Researcher: The target is a bacterial DUF721 domain-containing protein: MADQPDGRWGEAARPRRHRRDLDHVERKPQALDSVLGGLFDRHTRKRLEDALLLKRWPELVGDDIARNTEALRIEGGVLLLRVSHPVWRSELAGLKAELIDKLNTAAGREAVRDIHFR

The starting design is a 90-residue minibinder: SELEDEKFDQLVEDVEALIRLIRDALKNGEPIKEIVKKAKKTLRRIKKKHDLNDEDLIEIVRIVIQLAFKDPGVEEIDEKEVRELYELFR

Where does it sit?

Modeller: Every structure and outcome here is a computational prediction, not a measurement. Binder helices 1 and 3 lie against a mostly helical site, where the target's hydrophobic F40, L48, A51 and L52 are bordered by its positively charged R45, R47, K55 and R56. The starting design is our incumbent, and each candidate makes swaps in whichever design currently holds that place.

Researcher: Does the E13Y, I63H candidate weaken or strengthen the predicted association?

Modeller: Weakens it greatly. In the incumbent, binder E13 forms a salt bridge with target K55, and binder I63 rests against target L48 and E49. The candidate has no reliable placement, so I can only infer that losing the charge pair, putting polar histidine against leucine, or both, is costly. Neither swap stays.

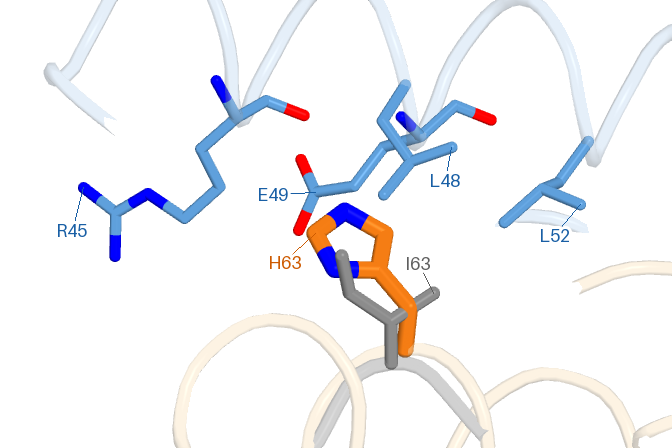
I63H overlaid on the incumbent's pose near target L48 and E49, with the old side chain gray, the new one orange and target residues blue. Only one of the repeated predictions is pictured each time, with dashes for its possible hydrogen bonds; the text goes by what most predictions agree on, which may be fewer bonds.

Researcher: V12F with I60L: predicted gain, loss, or wash?

Modeller: A large loss, so the incumbent stays. V12 on binder helix 1 nestles among target L48, A51 and K55, while I60 on helix 3 meets target F40. Both positions remain hydrophobic, yet no convincing complex emerges. Phenylalanine may be too bulky, or leucine a poorer shape.

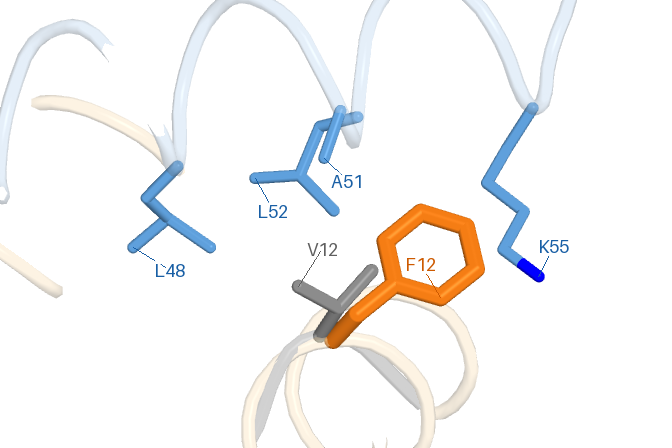
V12F overlaid on the incumbent's pose beside target L48, A51, L52 and K55.

Researcher: Do R23D, N53Q, E59D and I63Y make a better binder?

Modeller: No, a far worse one is predicted, with no dependable pose. Binder R23 sits near target R56, a like charge, but also pairs with target E59. The binder's own E59 pairs with target R45, and its N53 has no lasting contact. Reversing one charge, shortening another side chain or crowding tyrosine against target L48 could each hurt. All are dropped.

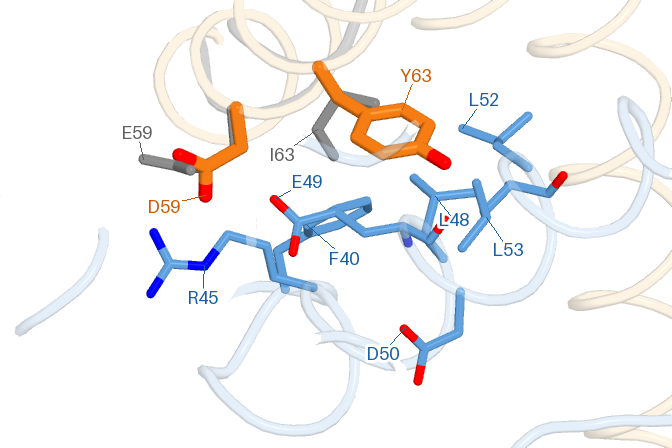
E59D and I63Y overlaid on the incumbent's pose near target F40, R45, L48 and E49.

Researcher: Do V15F, R23N, D54K and I63K weaken or strengthen the modelled association?

Modeller: They weaken it sharply and are discarded. In the incumbent, binder V15 touches target L52, while binder D54 has no steady partner. The new contacts are uncertain, but lysine at 63 would bring charge against target L48 and near R45. Phenylalanine might not fit, and asparagine cannot keep binder R23's salt bridge.

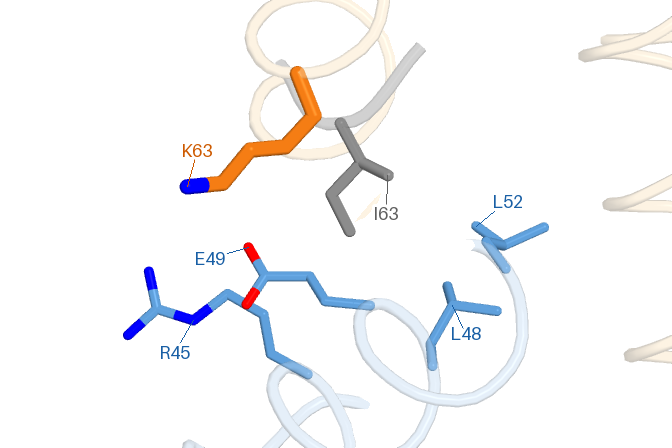
I63K overlaid on the incumbent's pose beside target R45, L48, E49 and L52.

Researcher: Quick check on F8I with D56N: gain, loss, or wash?

Modeller: A heavy predicted loss, leaving the incumbent in place. Binder F8 lies across target T44, R47 and L48, and binder D56 against target F40. The candidate cannot be placed with confidence. Isoleucine may fail to cover what the ring covers, though neutralizing D56 could also matter.

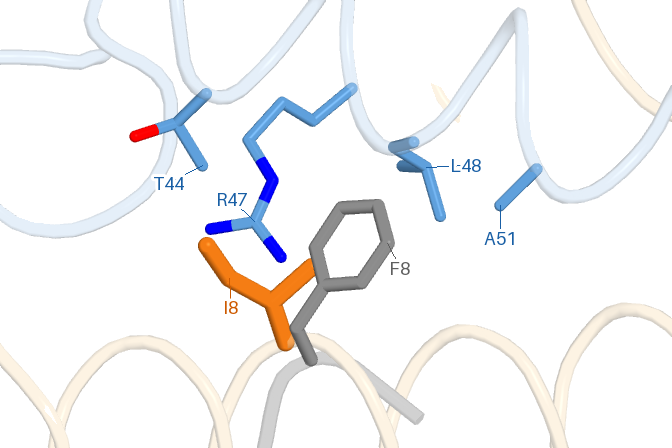
F8I beside target T44, R47, L48 and A51.

Researcher: Do E16F, P31T, V74Y and E81D make this a better binder?

Modeller: Yes, by prediction, and it becomes the incumbent. On helix 1, E16 touches only target K55, whereas F16 also reaches target L52, plausibly extending the hydrophobic interface. The other swapped positions make no steady contact, but F16 isn't tested alone. The binder also shifts, and its Q66 loses a hydrogen bond to the backbone of target A107.

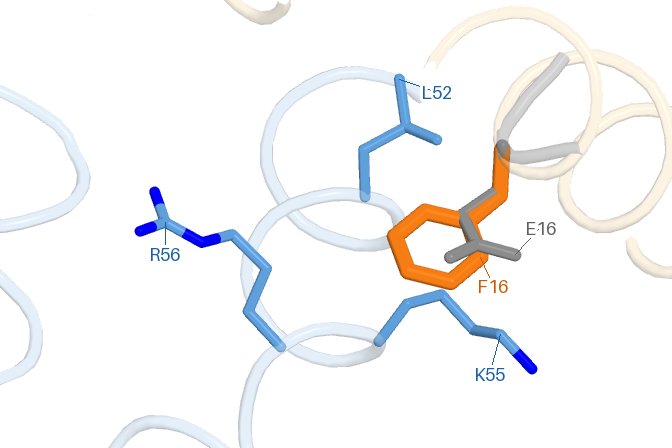
E16F near target L52, K55 and R56, with the previous binder overlaid on the new pose.

Researcher: Does R62K with D78P weaken or strengthen the predicted association?

Modeller: Strengthens it, and both carry forward. R62 on binder helix 3 sits close to target R45, while K62 only grazes it, perhaps easing repulsion despite keeping the charge. Binder position 78 has no steady contact either way, though proline might stiffen its loop. The pose moves, and binder L11 leaves target F40.

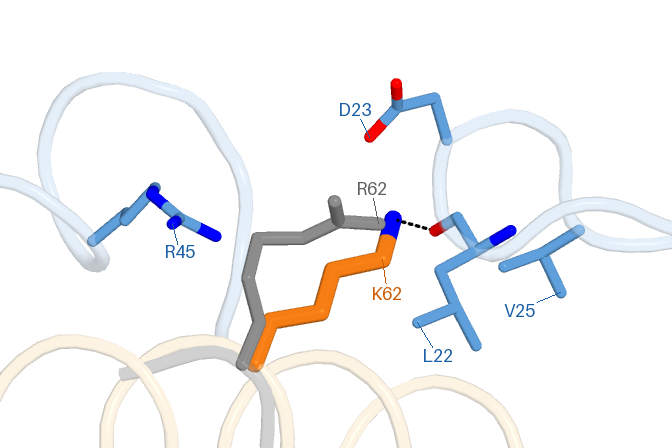
R62K near target V25 and R45, with the previous binder overlaid on the new pose.

Researcher: K33E, D71W and K80D: gain, loss, or wash?

Modeller: A predicted loss, so none is kept. Binder loop residue D71 only brushes target R56, while W71 lies against it in a shifted pose. That added contact may not repay removing a negative charge near arginine. Binder positions 33 and 80 have no steady contacts to explain any part they play.

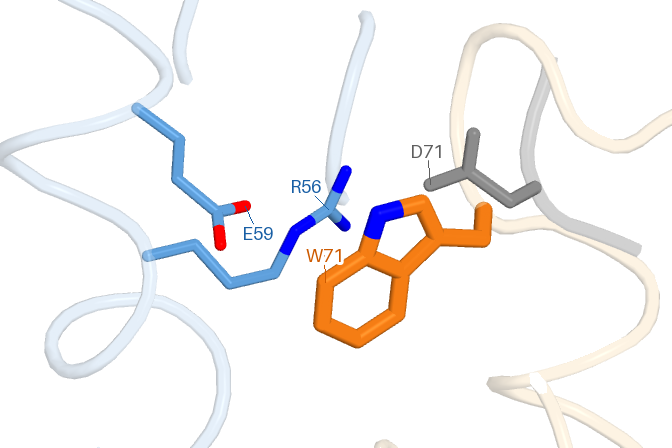
D71W near target R56 and E59, with the incumbent overlaid on the new pose.

Researcher: Do F8K, I58L and E59Y make a better binder?

Modeller: No, a much worse one is predicted, and the incumbent holds. Binder F8 covers target R47 and L48, while binder E59 touches target F40 and pairs with R45. Binder I58 has no steady partner. No trustworthy pose emerges, but trading a ring for positive charge beside arginine looks unfavorable, as does surrendering the salt bridge.

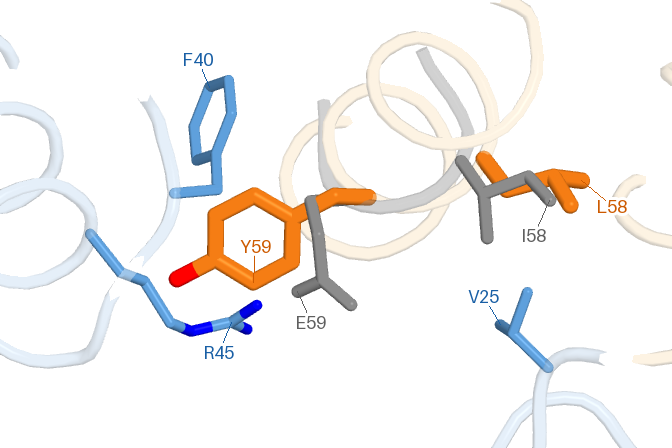
E59Y and I58L overlaid on the incumbent's pose near target V25, F40 and R45.

Researcher: Do V12A, F16T and R90E weaken or strengthen the computed association?

Modeller: They weaken it greatly and are dropped. Binder A12 keeps target A51 but loses K55, and binder T16 keeps target K55 but loses L52 and R56. Position 90 stays out of steady contact. As the binder shifts, its F8 gains target T44, but its I19 leaves target L52. The smaller side chains probably leave this patch underfilled.

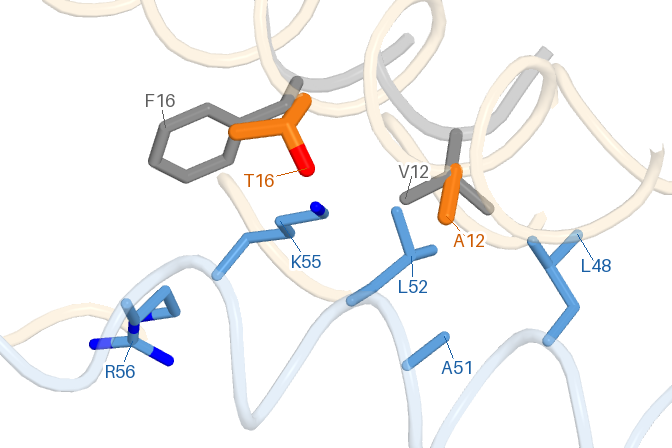
V12A and F16T beside target A51, L52, K55 and R56.

Researcher: Quick check on F16L, E59D and R83M: gain, loss, or wash?

Modeller: A large predicted loss, so nothing changes. Binder L16 holds target L52 and K55 but misses R56. Binder D59 still pairs with target R45 but loses F40. In the altered pose, binder M83 skims target W9 and G10, and binder V12 gains target L48. Reach may matter at 16 and 59 even when the chemistry is preserved.

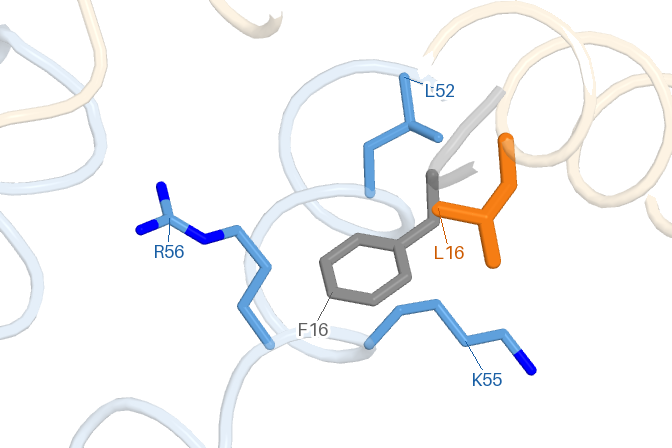
F16L beside target L52, K55 and R56.

Researcher: Do E30L, D56T and F89L make this a better binder?

Modeller: Yes, as modelled, and it is the new incumbent. On helix 3, D56 touches target L39 and F40, while T56 touches only F40. Threonine's methyl group and lack of charge may suit that ring. The pose adjusts, bringing binder E4 against target V35. Binder positions 30 and 89 make no steady contact, but could contribute indirectly.

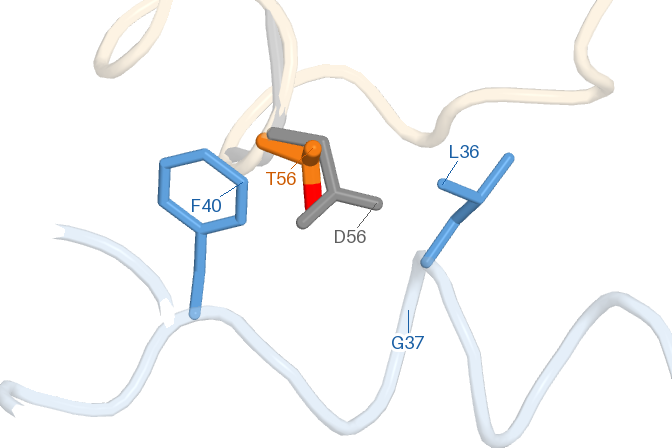
D56T near target L36, G37 and F40, with the previous binder overlaid on the new pose.

Researcher: Do T56D, D71W and I77A weaken or strengthen the predicted association?

Modeller: They weaken it, so the incumbent stays. Binder D56 adds hydrogen bonds to the backbone of target L39 and F40, but W71 replaces what is now a salt bridge to target R56 with packing. Position 77 has no steady contact. The shift separates binder E4 from target V35, and binder D51 from the like-charged target D33. The losses apparently outweigh the gains.

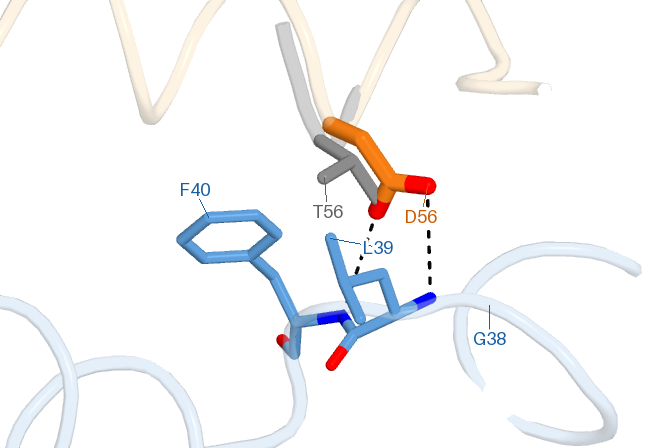
T56D near target G38, L39 and F40, with the incumbent overlaid on the new pose.

Researcher: F16Y with I60Y: gain, loss, or wash?

Modeller: A steep predicted loss, and neither stays. Binder Y16 retains target L52 and K55 but not R56. Binder Y60 leaves target F40 and scarcely reaches L39. The binder moves, its T56 losing target F40 and its E4 losing target V35. Tyrosine may be too large at 60, though the added hydroxyl at 16 could share the blame.

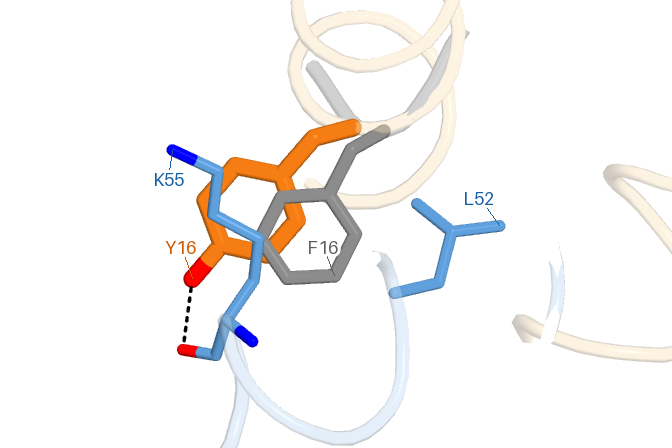
F16Y near target L52 and K55, with the incumbent overlaid on the new pose.

Researcher: Does K33E with T56D make a better binder?

Modeller: No, a worse one by prediction, and it is set aside. Binder D56 again hydrogen-bonds to the target backbone. In the shifted pose, binder V12 gains target L48, but binder E4 and F16 lose target V35 and R56 respectively. This points toward threonine at 56, although K33E, without steady contact itself, also appears in an earlier loss.

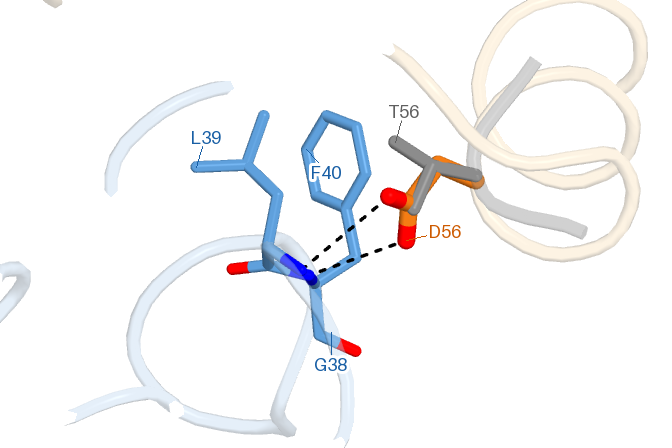
T56D beside target G38, L39 and F40, with the incumbent overlaid on the new pose.

Researcher: Do E4K, D5E and E59S weaken or strengthen the modelled association?

Modeller: They weaken it greatly and are rejected. The pose shifts, and binder K4 gives up target V35, just grazing G37. Binder E5 preserves the salt bridge to target R47. Binder S59 still touches target F40 but loses the bridge to R45, a likely cost, as is making the binder less negative against a basic site.

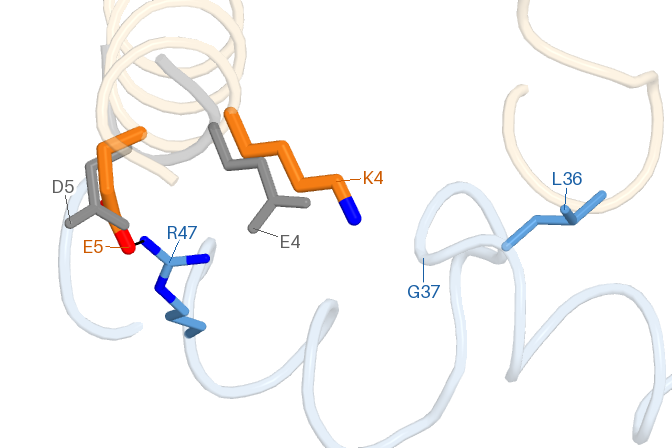
E4K and D5E near target L36, G37 and R47, with the incumbent overlaid on the new pose.

Researcher: Which design comes out best overall?

Modeller: The one carrying E16F, P31T, V74Y, E81D, R62K, D78P, E30L, D56T and F89L. It is predicted to be far better than the start, with a confidently modelled interface: SELEDEKFDQLVEDVFALIRLIRDALKNGLTIKEIVKKAKKTLRRIKKKHDLNDETLIEIVKIVIQLAFKDPGYEEIPEKDVRELYELLR

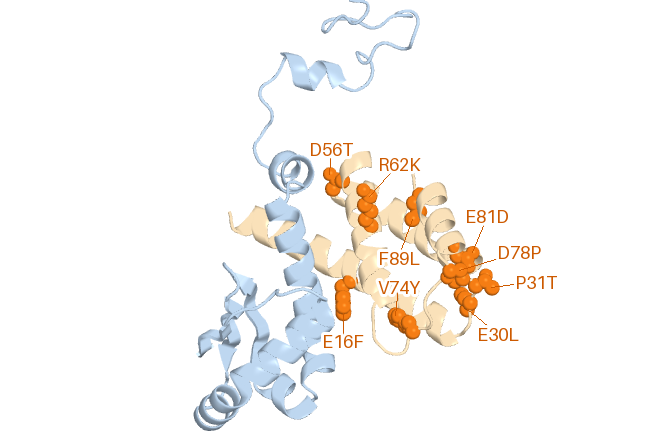
The final complex, with the target pale blue, the binder pale orange and side chains that differ from the start as orange spheres.

Researcher: What does this target want from a binder?

Modeller: The predictions favor a closely fitted hydrophobic face edged with acids, though grouped swaps make each position's preference an inference. On binder helix 1, that means phenylalanine at 8 against target R47 and L48, valine at 12 against A51, and phenylalanine at 16 spanning L52, K55 and R56. Binder V15, I19 and L67 also cover target L52. On helix 3, they favor threonine at 56 and isoleucines at 60 and 63 around target F40.

At the rim, binder D5, E13, E59 and D71 pair with target R47, K55, R45 and R56 respectively, and lysine looks preferable to arginine at binder 62. The predictions discourage removing those acids, shortening E59, shrinking 8, 12 or 16, forcing rings into 12, 15, 60 or 63, and placing positive charge at 8 or 63.